# Substitutions in a minibinder against DDI1 homolog 2

The target is protein DDI1 homolog 2, with this sequence: MGHHHHHHHHHHSSGHIEGRHMLLTVYCVRRDLSEVTFSLQVDADFELHNFRALCELESGIPAAESQIVYAERPLTDNHRSLASYGLKDGDVVILRQ

The starting minibinder has this sequence: SENEKKLRVVQAGYRENERRARRVEARMTPGDPPLQDEYRSILAQMGNFAFYMAFYRALIAAE

Structure prediction before any mutation:
């Protein structure tokens, strides 16, 4: 566990896993039905409300009005971490208003 | 610029989580592992905002 992103990654062997970041793809459908896709690198401990703030930054969808869907289920508890919902590196979420 | 607006937003996220961290720290006592874990989690989230602050600063410098 704890393997991670990227190509040009130079690590010396270590007995400890570092880098708890996840690279998530956000598939965003805006109110006008336009679609945009962006990526966010987030720590596994990142909480949903903080994730909504980054999604607003990239999409323009206000955090208070955003619906985030993972595995066909809306994520609704702003104080749960994304990892506690089961999100992992490489996953896709849907962001819509 | 748009990147300057984005930088301000991630700075605000950093500061909000810094305030959260200070409130947790004020409540921490020896032998309360869940509170220590919460503190560490908030610090990790601040680090995430700091990463994006550095990212947007670099974009602004390249404008």
């Amino acid at each position: 566990m704890g393997h991670h992103h990227h190509h040009h990654h130079h690590h010396h062997s270590s007995g400890h896993i570092e880098g708890r970041h996840m690279l998530l793809t956000v598939y965003c459908v805006r109110r006008d039905l336009s679609e945009v896709t962006f990526s966010l690198q987030v720590d596994a401990d990142f909480e949903l409300h903080n994730f909504r703030a980054l999604c607003e930054l990239e999409s323009g969808i206000p955090a208070a009005e955003s619906q985030i869907v993972y595995a066909e289920r809306p994520l609704t508890d702003n104080h749960r971490s994304l990892a506690s919902y089961g999100l992992k590196d490489g996953d896709v979420v849907i962001l819509r208003q | 610029s748009e990147n300057e607006k984005k930088l301000r937003v991630v700075q605000a996220g950093y500061r909000e989580n810094e305030r959260r961290a200070r409130r947790v720290e004020a409540r921490m006592t020896p032998g309360d592992p869940p509170l220590q874990d919460e503190y560490r989690s908030i610090l990790a989230q601040m680090g995430n905002f700091a990463f994006y602050m550095a990212f947007y600063r670099a974009l602004i410098a390249a404008e």

All structures and all changes in binding described here come from computation, not experiment.

1. The first candidate combines Asn17→Arg, Ser41→Lys and Phe49→Tyr. In the starting binder, Asn17 hydrogen-bonds to target Asn50, Ser41 rests against target Asp45, and Phe49 lies against target Phe46, Asn50 and Leu54. Predicted affinity decreases sharply, and the start remains the parent sequence. No reliable complex emerges, so the loss cannot be traced to any one substitution.

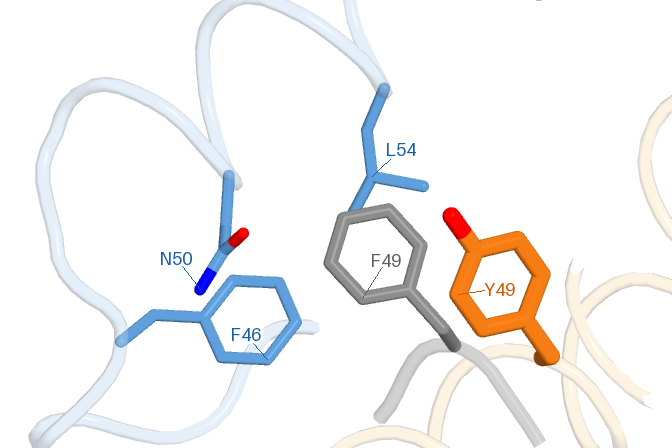
Binder Phe49→Tyr beside target Phe46, Asn50 and Leu54, with the old side chain gray, the new one orange and the target's residues blue. Here and below, any dashes link polar atoms that lie close in one sampled model; the text follows the consensus of the predictions, so the two can differ.

2. Next come Arg20→Lys, Phe49→Asp and Tyr52→Lys. Binder Arg20 forms a salt bridge with target Glu47 and a hydrogen bond to His49, while Tyr52, like Phe49, touches target Leu54 and also hydrogen-bonds to the Gln41 backbone. This is a far poorer predicted binder, with no dependable placement. Putting charges in place of both rings probably leaves a hydrophobic patch without a suitable partner.

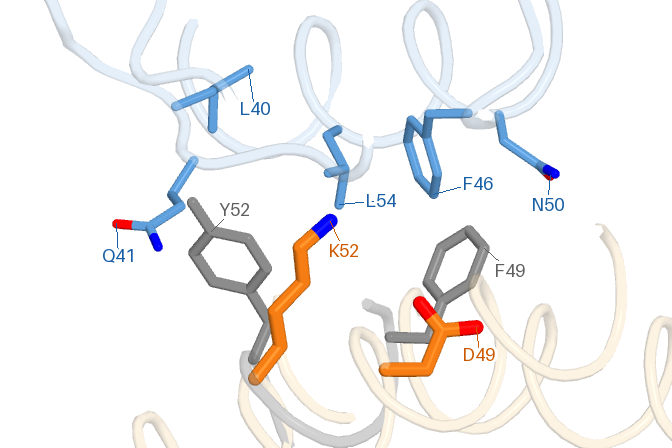
Binder Tyr52→Lys and Phe49→Asp, overlaid on the parent's pose, near target Leu40, Gln41, Phe46, Asn50 and Leu54.

3. Asn48→His alters a helix 2 residue that hydrogen-bonds to the backbone of target Gln41 and Asp43 and touches Val42 and Phe46. The substitution is predicted to be very damaging. The binder cannot be positioned with confidence, perhaps because an imidazole ring is too bulky so close to the target's strand.

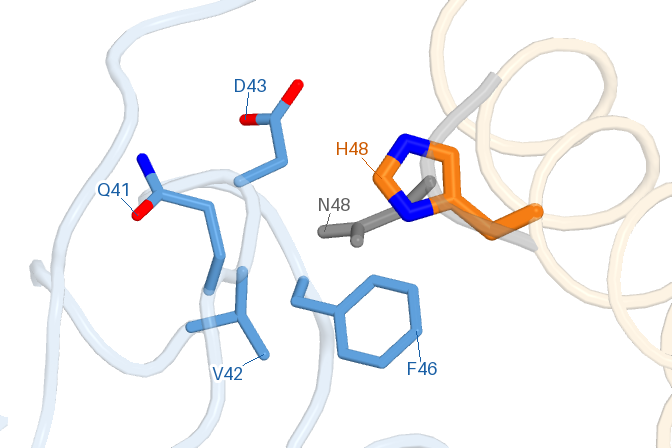
Binder Asn48→His with target Gln41, Val42, Asp43 and Phe46.

4. Phe49→Tyr is paired with Tyr52→Glu, changing both of the binder rings that meet target Leu54. The candidate comes out far behind in the prediction and has no convincing bound arrangement. A carboxylate is a poor stand-in for a ring against leucine, although the added hydroxyl at 49 may contribute too.

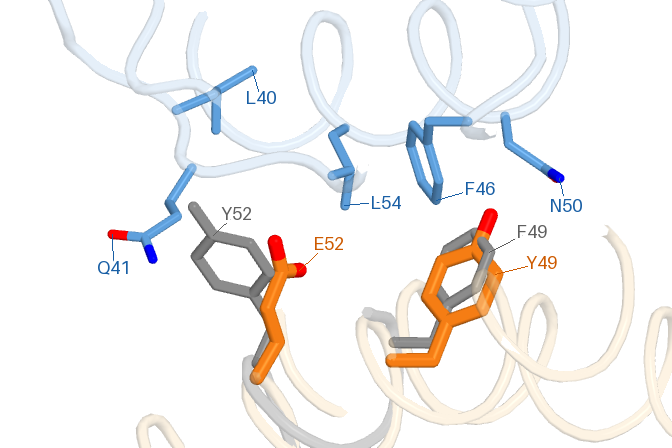
Binder Tyr52→Glu and Phe49→Tyr, overlaid on the parent's pose, near target Leu40, Gln41, Phe46, Asn50 and Leu54.

5. Asn48→Thr returns to the binder residue beside the target's Gln41 to Asp43 strand. Predicted affinity increases, and this becomes the parent sequence. Thr48 gives up the hydrogen bond to Gln41 but keeps the one to the Asp43 backbone and still touches Val42 and Phe46. It probably suits a tight site where histidine does not, offering a hydroxyl to the backbone and a methyl to the nonpolar neighbors.

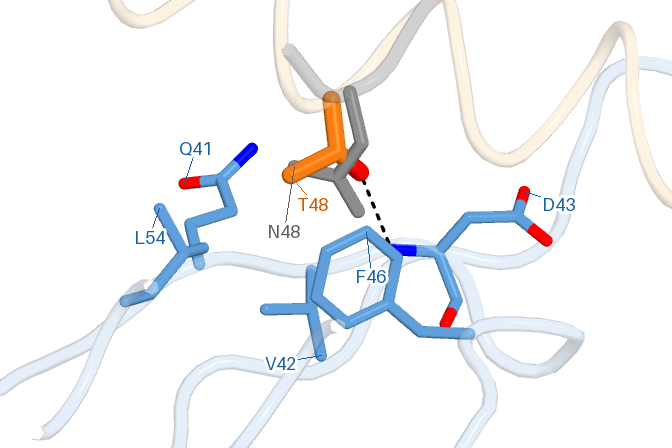
Binder Asn48→Thr with target Gln41, Val42, Asp43, Phe46 and Leu54.

6. Asn17→Leu replaces the helix 1 amide that hydrogen-bonds to target Asn50. It is predicted to impair binding severely in this parent sequence. Leucine cannot make that bond, but without a trustworthy model of the complex it is unclear whether this is the cause.

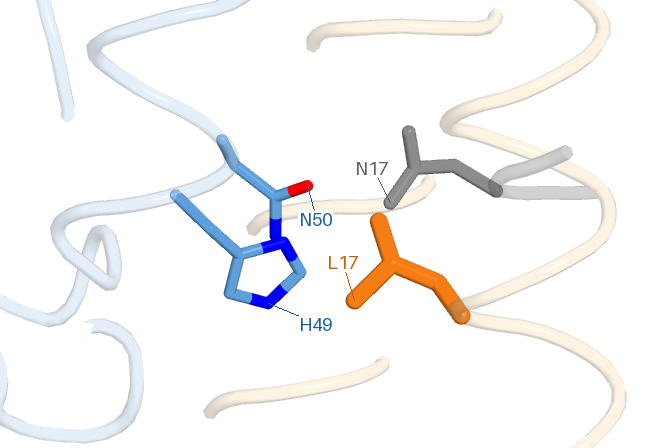
Binder Asn17→Leu beside target His49 and Asn50.

7. Ala26→Arg, Tyr39→Phe and Phe55→Lys all change binder residues that have no lasting contact with the target. The result is a better predicted binder, and all three are carried forward. The new residues make no persistent contact either, so the interface does not explain the gain. Lys55 might benefit from the nearby negative charge of target Glu58, but its effect is not isolated.

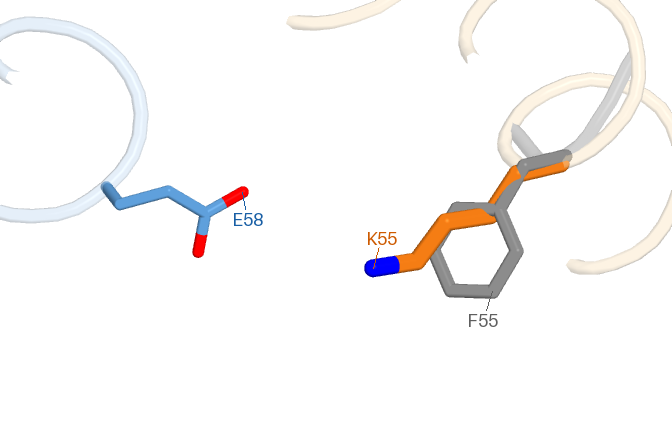
Binder Phe55→Lys with target Glu58.

8. This candidate carries Asn17→Met, Gln45→Arg and Tyr52→Ser. Binder Gln45 lies along the target's Asp45 to Glu47 loop, hydrogen-bonding to its backbone and to Glu47 and Asn50. Asn17 also reaches target Asn50, and Tyr52 meets Gln41 and Leu54. Predicted affinity falls steeply, and no binding mode is credible. Arginine may not fit the glutamine's site despite the acidic surroundings, and serine cannot cover the surface that tyrosine does.

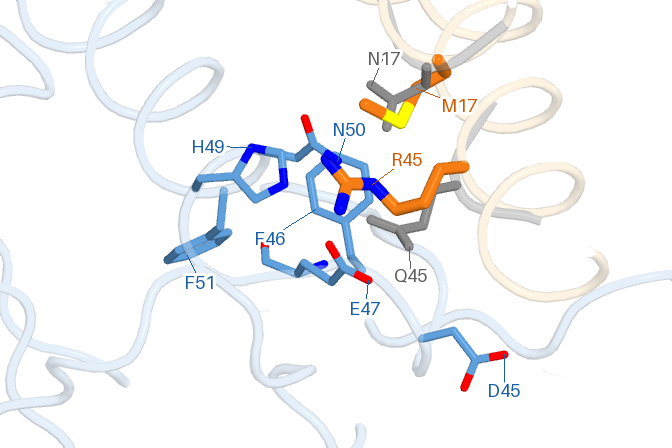
Binder Gln45→Arg and Asn17→Met, overlaid on the parent's pose, near target Asp45, Phe46, Glu47, His49, Asn50 and Phe51.

9. Ser41→Asn and Gln45→Tyr change neighbors one turn apart on binder helix 2, both touching target Asp45. Together they are predicted to be highly damaging, leaving the binder's position uncertain. A rigid ring is unlikely to reproduce the glutamine's hydrogen bonds to the loop, though the substitution at 41 could share the blame.

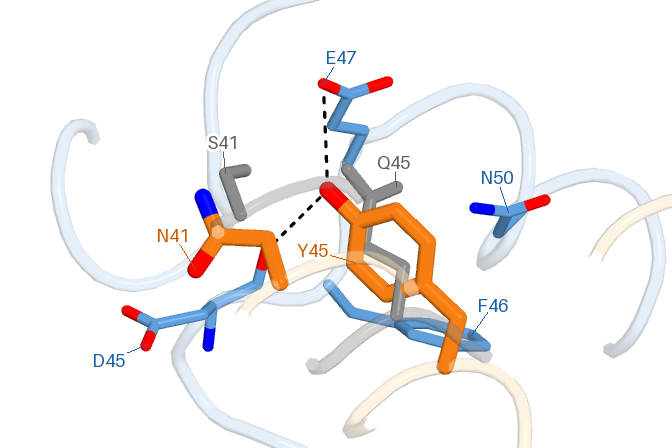
Binder Gln45→Tyr and Ser41→Asn with target Asp45, Phe46, Glu47 and Asn50.

10. Lys6→Leu changes a helix 1 residue lying against target Leu57, and Phe49→Tyr again changes the ring beside target Phe46 and Leu54. The pair comes out well behind in the prediction, without a reliable complex. Leucine against leucine looks reasonable, which casts some suspicion on the tyrosine, but this candidate cannot separate them.

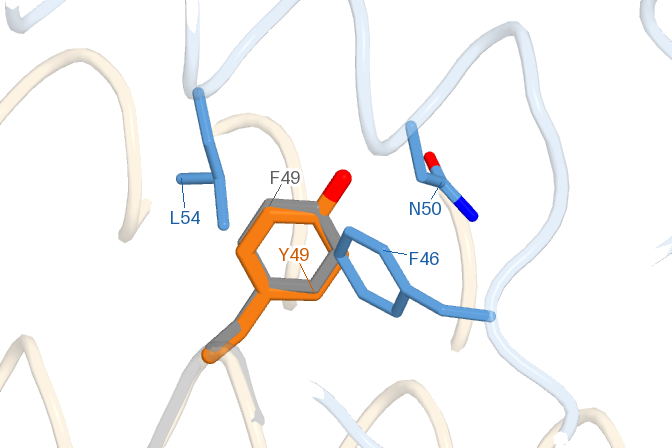
Binder Phe49→Tyr, overlaid on the parent's pose, near target Phe46, Asn50 and Leu54.

11. Asn17→Leu is combined with Pro33→Phe. Binder Asn17 bonds to target Asn50, whereas Pro33 has no regular contact with the target. The combination is predicted to be advantageous and becomes the parent sequence. Leu17 only grazes Asn50, and Phe33 stays off the interface. Elsewhere, binder Lys6 gains a hydrogen bond to the backbone of target Leu57, Ser41 gains one to target Asp45, and Tyr52 reaches target Leu40, while Gln45 lets go of target Glu47. Since Asn17→Leu alone fared badly in an earlier parent, its effect seems to depend on context, perhaps through a small adjustment in how the helices sit.

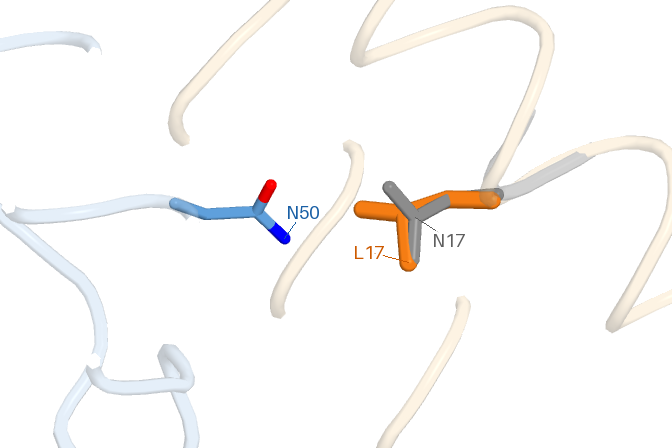
Binder Asn17→Leu beside target Asn50, with the two designs superimposed.

12. Glu16→Asp and Arg40→Phe, at binder positions without stable target contacts, accompany Gln45→Met. Gln45 now hydrogen-bonds to the backbone of target Asp45 and rests against Asp45 and Phe46. Predicted affinity decreases greatly, and the complex is poorly defined. Methionine is similar in size to glutamine but lacks its amide, so the lost backbone bond is a plausible, unproven cause.

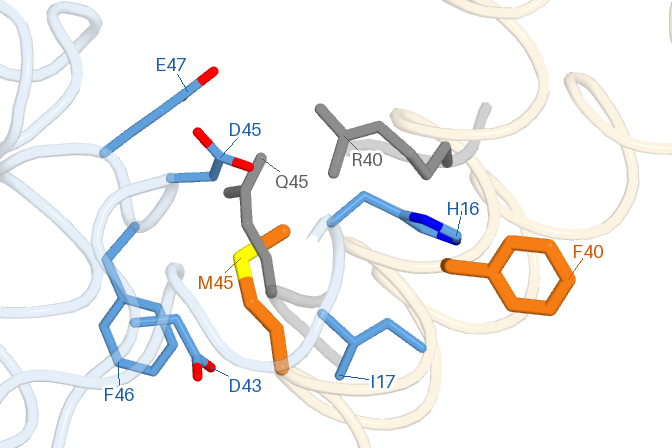
Binder Gln45→Met and Arg40→Phe with target His16, Ile17, Asp43, Asp45, Phe46 and Glu47.

13. Val9→Phe enlarges a binder residue touching target Leu57, while Gly47→Val and Arg57→Lys change two that do not consistently touch the target. The candidate is a much poorer predicted binder. Phe9 reaches target Ala53 as well as Leu57, Val47 brushes target His21, and Gln45 regains target Glu47. However, binder Lys6 loses its bond to the Leu57 backbone, and Lys55 loses a salt bridge that it makes with target Glu58 in the parent sequence. The larger ring may wedge this end of the interface apart, though it is not tested alone.

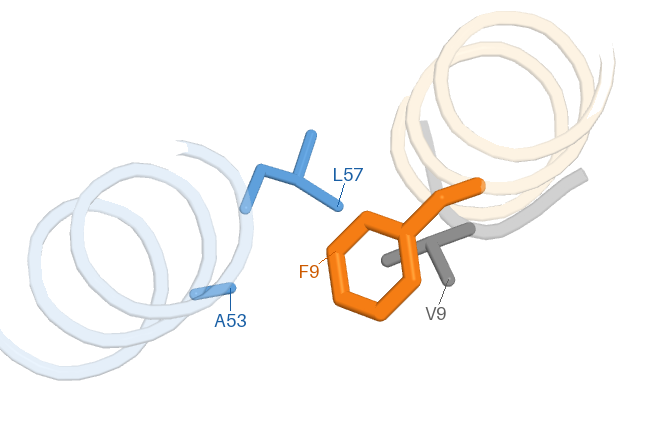
Binder Val9→Phe with target Ala53 and Leu57.

14. Ser41→Thr and Phe49→Leu alter the binder's hydrogen bond to target Asp45 and its ring against target Phe46, Asn50 and Leu54. They are predicted to impair binding greatly. Thr41 touches Asp45 without bonding, and Leu49 retains only Phe46. The binder shifts, bringing its Ala44 against target Asp43 and its Gln45 back to target Glu47. Leucine is probably too small to span the patch, so hydrophobicity alone may not suffice.

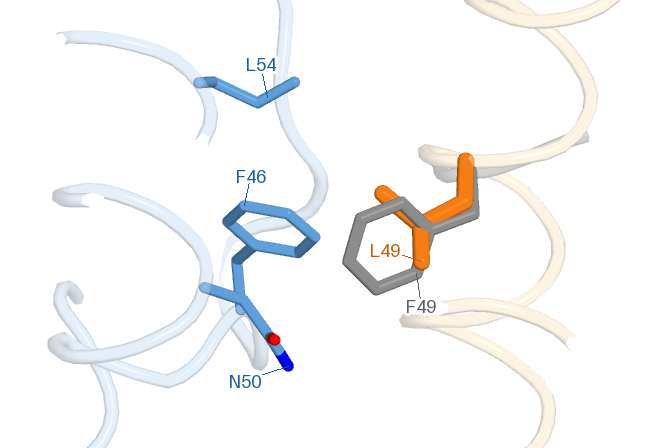
Binder Phe49→Leu with target Phe46, Asn50 and Leu54.

15. Tyr14→Asp changes a helix 1 residue with no sustained target contact. It is predicted to be tolerated, with essentially no change, and the parent sequence is kept. Asp14 does not engage the target either, which probably explains why so drastic a chemical change matters so little.

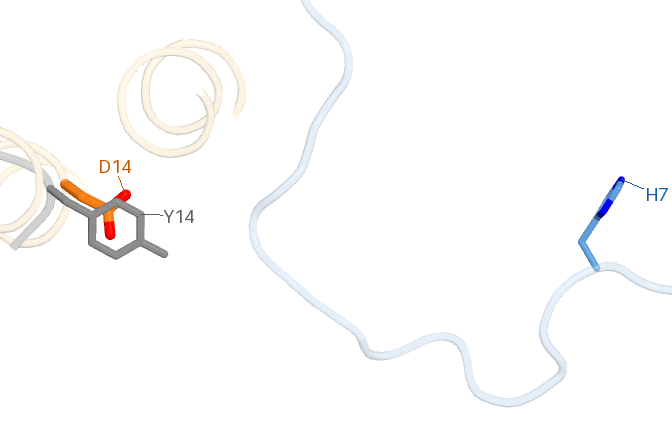
Binder Tyr14→Asp with target His7.

16. Tyr52→Met replaces the binder ring that covers target Leu40 and Leu54 and hydrogen-bonds to the Gln41 backbone. On its own, it sends predicted affinity sharply down, and no clear docking remains. Methionine is hydrophobic but has neither a flat ring nor a hydroxyl, so the site probably needs one or both. That also fits the candidates carrying lysine, glutamate or serine here.

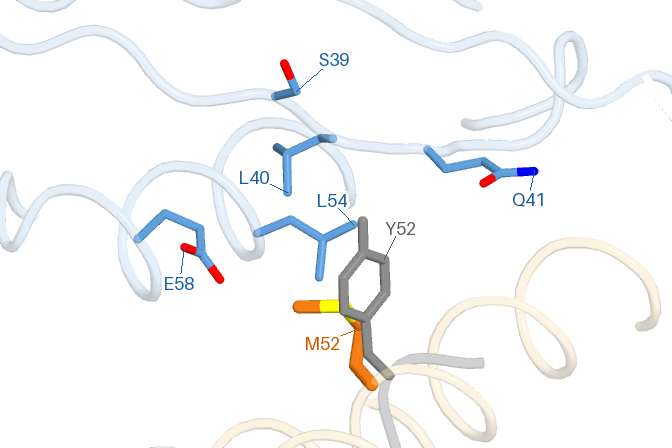
Binder Tyr52→Met with target Ser39, Leu40, Gln41, Leu54 and Glu58.

17. Phe49→Tyr now appears alone, adding a hydroxyl to the ring that meets target Phe46, Asn50 and Leu54. It comes out behind in the prediction. Tyr49 still touches Phe46 and Asn50 and gains a hydrogen bond to Asn50, but it loses Leu54. The polar bond apparently does not repay the lost hydrophobic contact, and Leu54 is also lost in the candidate with leucine here.

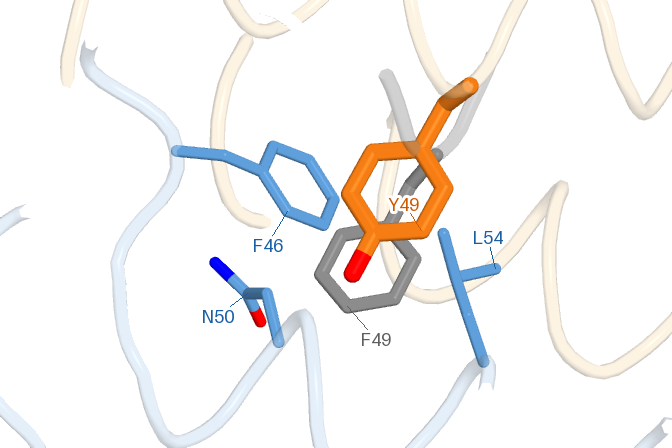
Binder Phe49→Tyr with target Phe46, Asn50 and Leu54.

18. Ser41→Glu replaces the binder hydroxyl that bonds to target Asp45. Predicted affinity decreases. Glu41 lies against Asp45, bringing like charges together where there was a hydrogen bond. That repulsion probably outweighs the contacts gained between binder Ala44 and target Asp43 and between binder Gln45 and target Glu47.

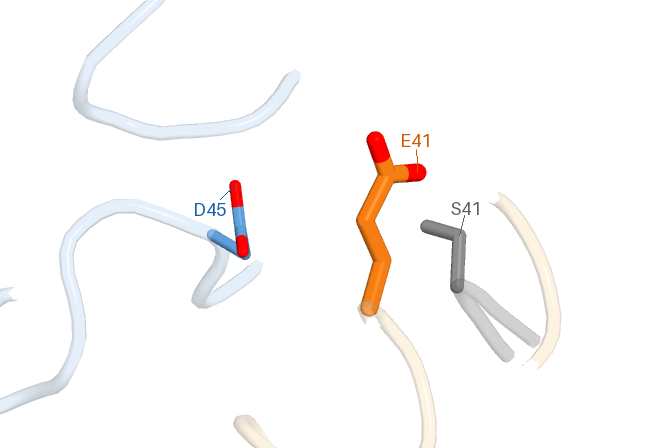
Binder Ser41→Glu beside target Asp45.

19. Arg20→Leu and Arg40→Tyr replace two binder arginines, the first salt-bridged to target Glu47 and the second without a regular partner. The prediction is about level, and the parent sequence stays. Leu20 makes no lasting contact, and Tyr40 leans on His12 in the target's histidine tag. The salt bridge therefore seems dispensable, unless the tag contact, which the natural protein could not offer, masks its loss.

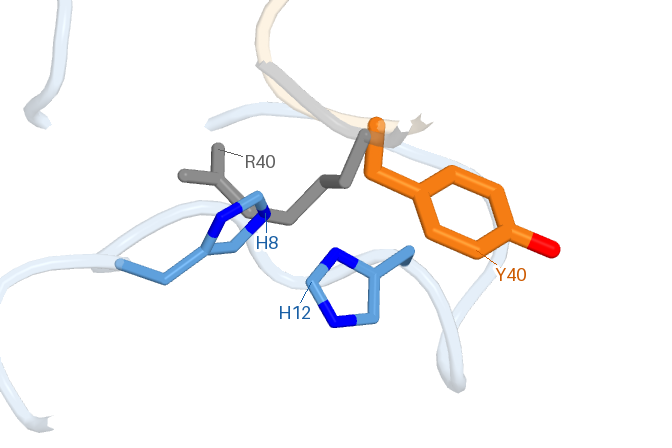
Binder Arg40→Tyr near target His8 and His12, with the two designs superimposed.

The best design overall is candidate 11, a far better predicted binder than the start, with a confidently modelled interface. It carries Asn17→Leu, Ala26→Arg, Pro33→Phe, Tyr39→Phe, Asn48→Thr and Phe55→Lys.

Its sequence is: SENEKKLRVVQAGYRELERRARRVERRMTPGDFPLQDEFRSILAQMGTFAFYMAKYRALIAAE

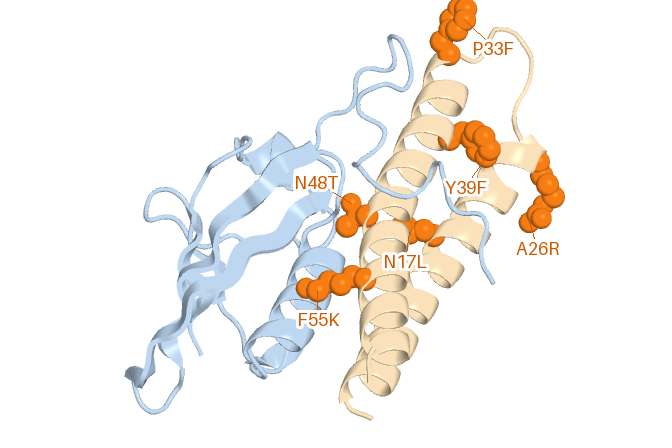
The final complex, with the target pale blue, the binder pale orange and side chains that differ from the start as orange spheres.

For this target, the predictions favor an interface carried mainly by binder helix 2. They prefer phenylalanine at 49, spanning target Phe46 and Leu54, and tyrosine at 52, covering target Leu40 and Leu54 while bonding to the Gln41 backbone. Position 48 does best with a compact threonine that reaches the target's Asp43 backbone. Beside target Asp45, the favored residues are a small hydrogen-bond donor, serine, at 41 and glutamine at 45, although 45 is only ever changed in combination.

At the other end of the modelled interface, binder Lys6, Val9 and Tyr56 surround target Leu57, and Lys55 and Tyr56 pair with target Glu58. The binder's Arg20 salt bridge appears less important, position 14 has room for change, and the preference at 17 seems to depend on the rest of the sequence.

The predictions argue against a bulky ring at 48, a hydroxyl on the ring at 49, an acid at 41, and charged or nonaromatic replacements at 49 and 52. They also suggest caution about enlarging position 9. An added contact is not necessarily a gain, especially when it comes at the expense of the hydrophobic cover over target Leu54.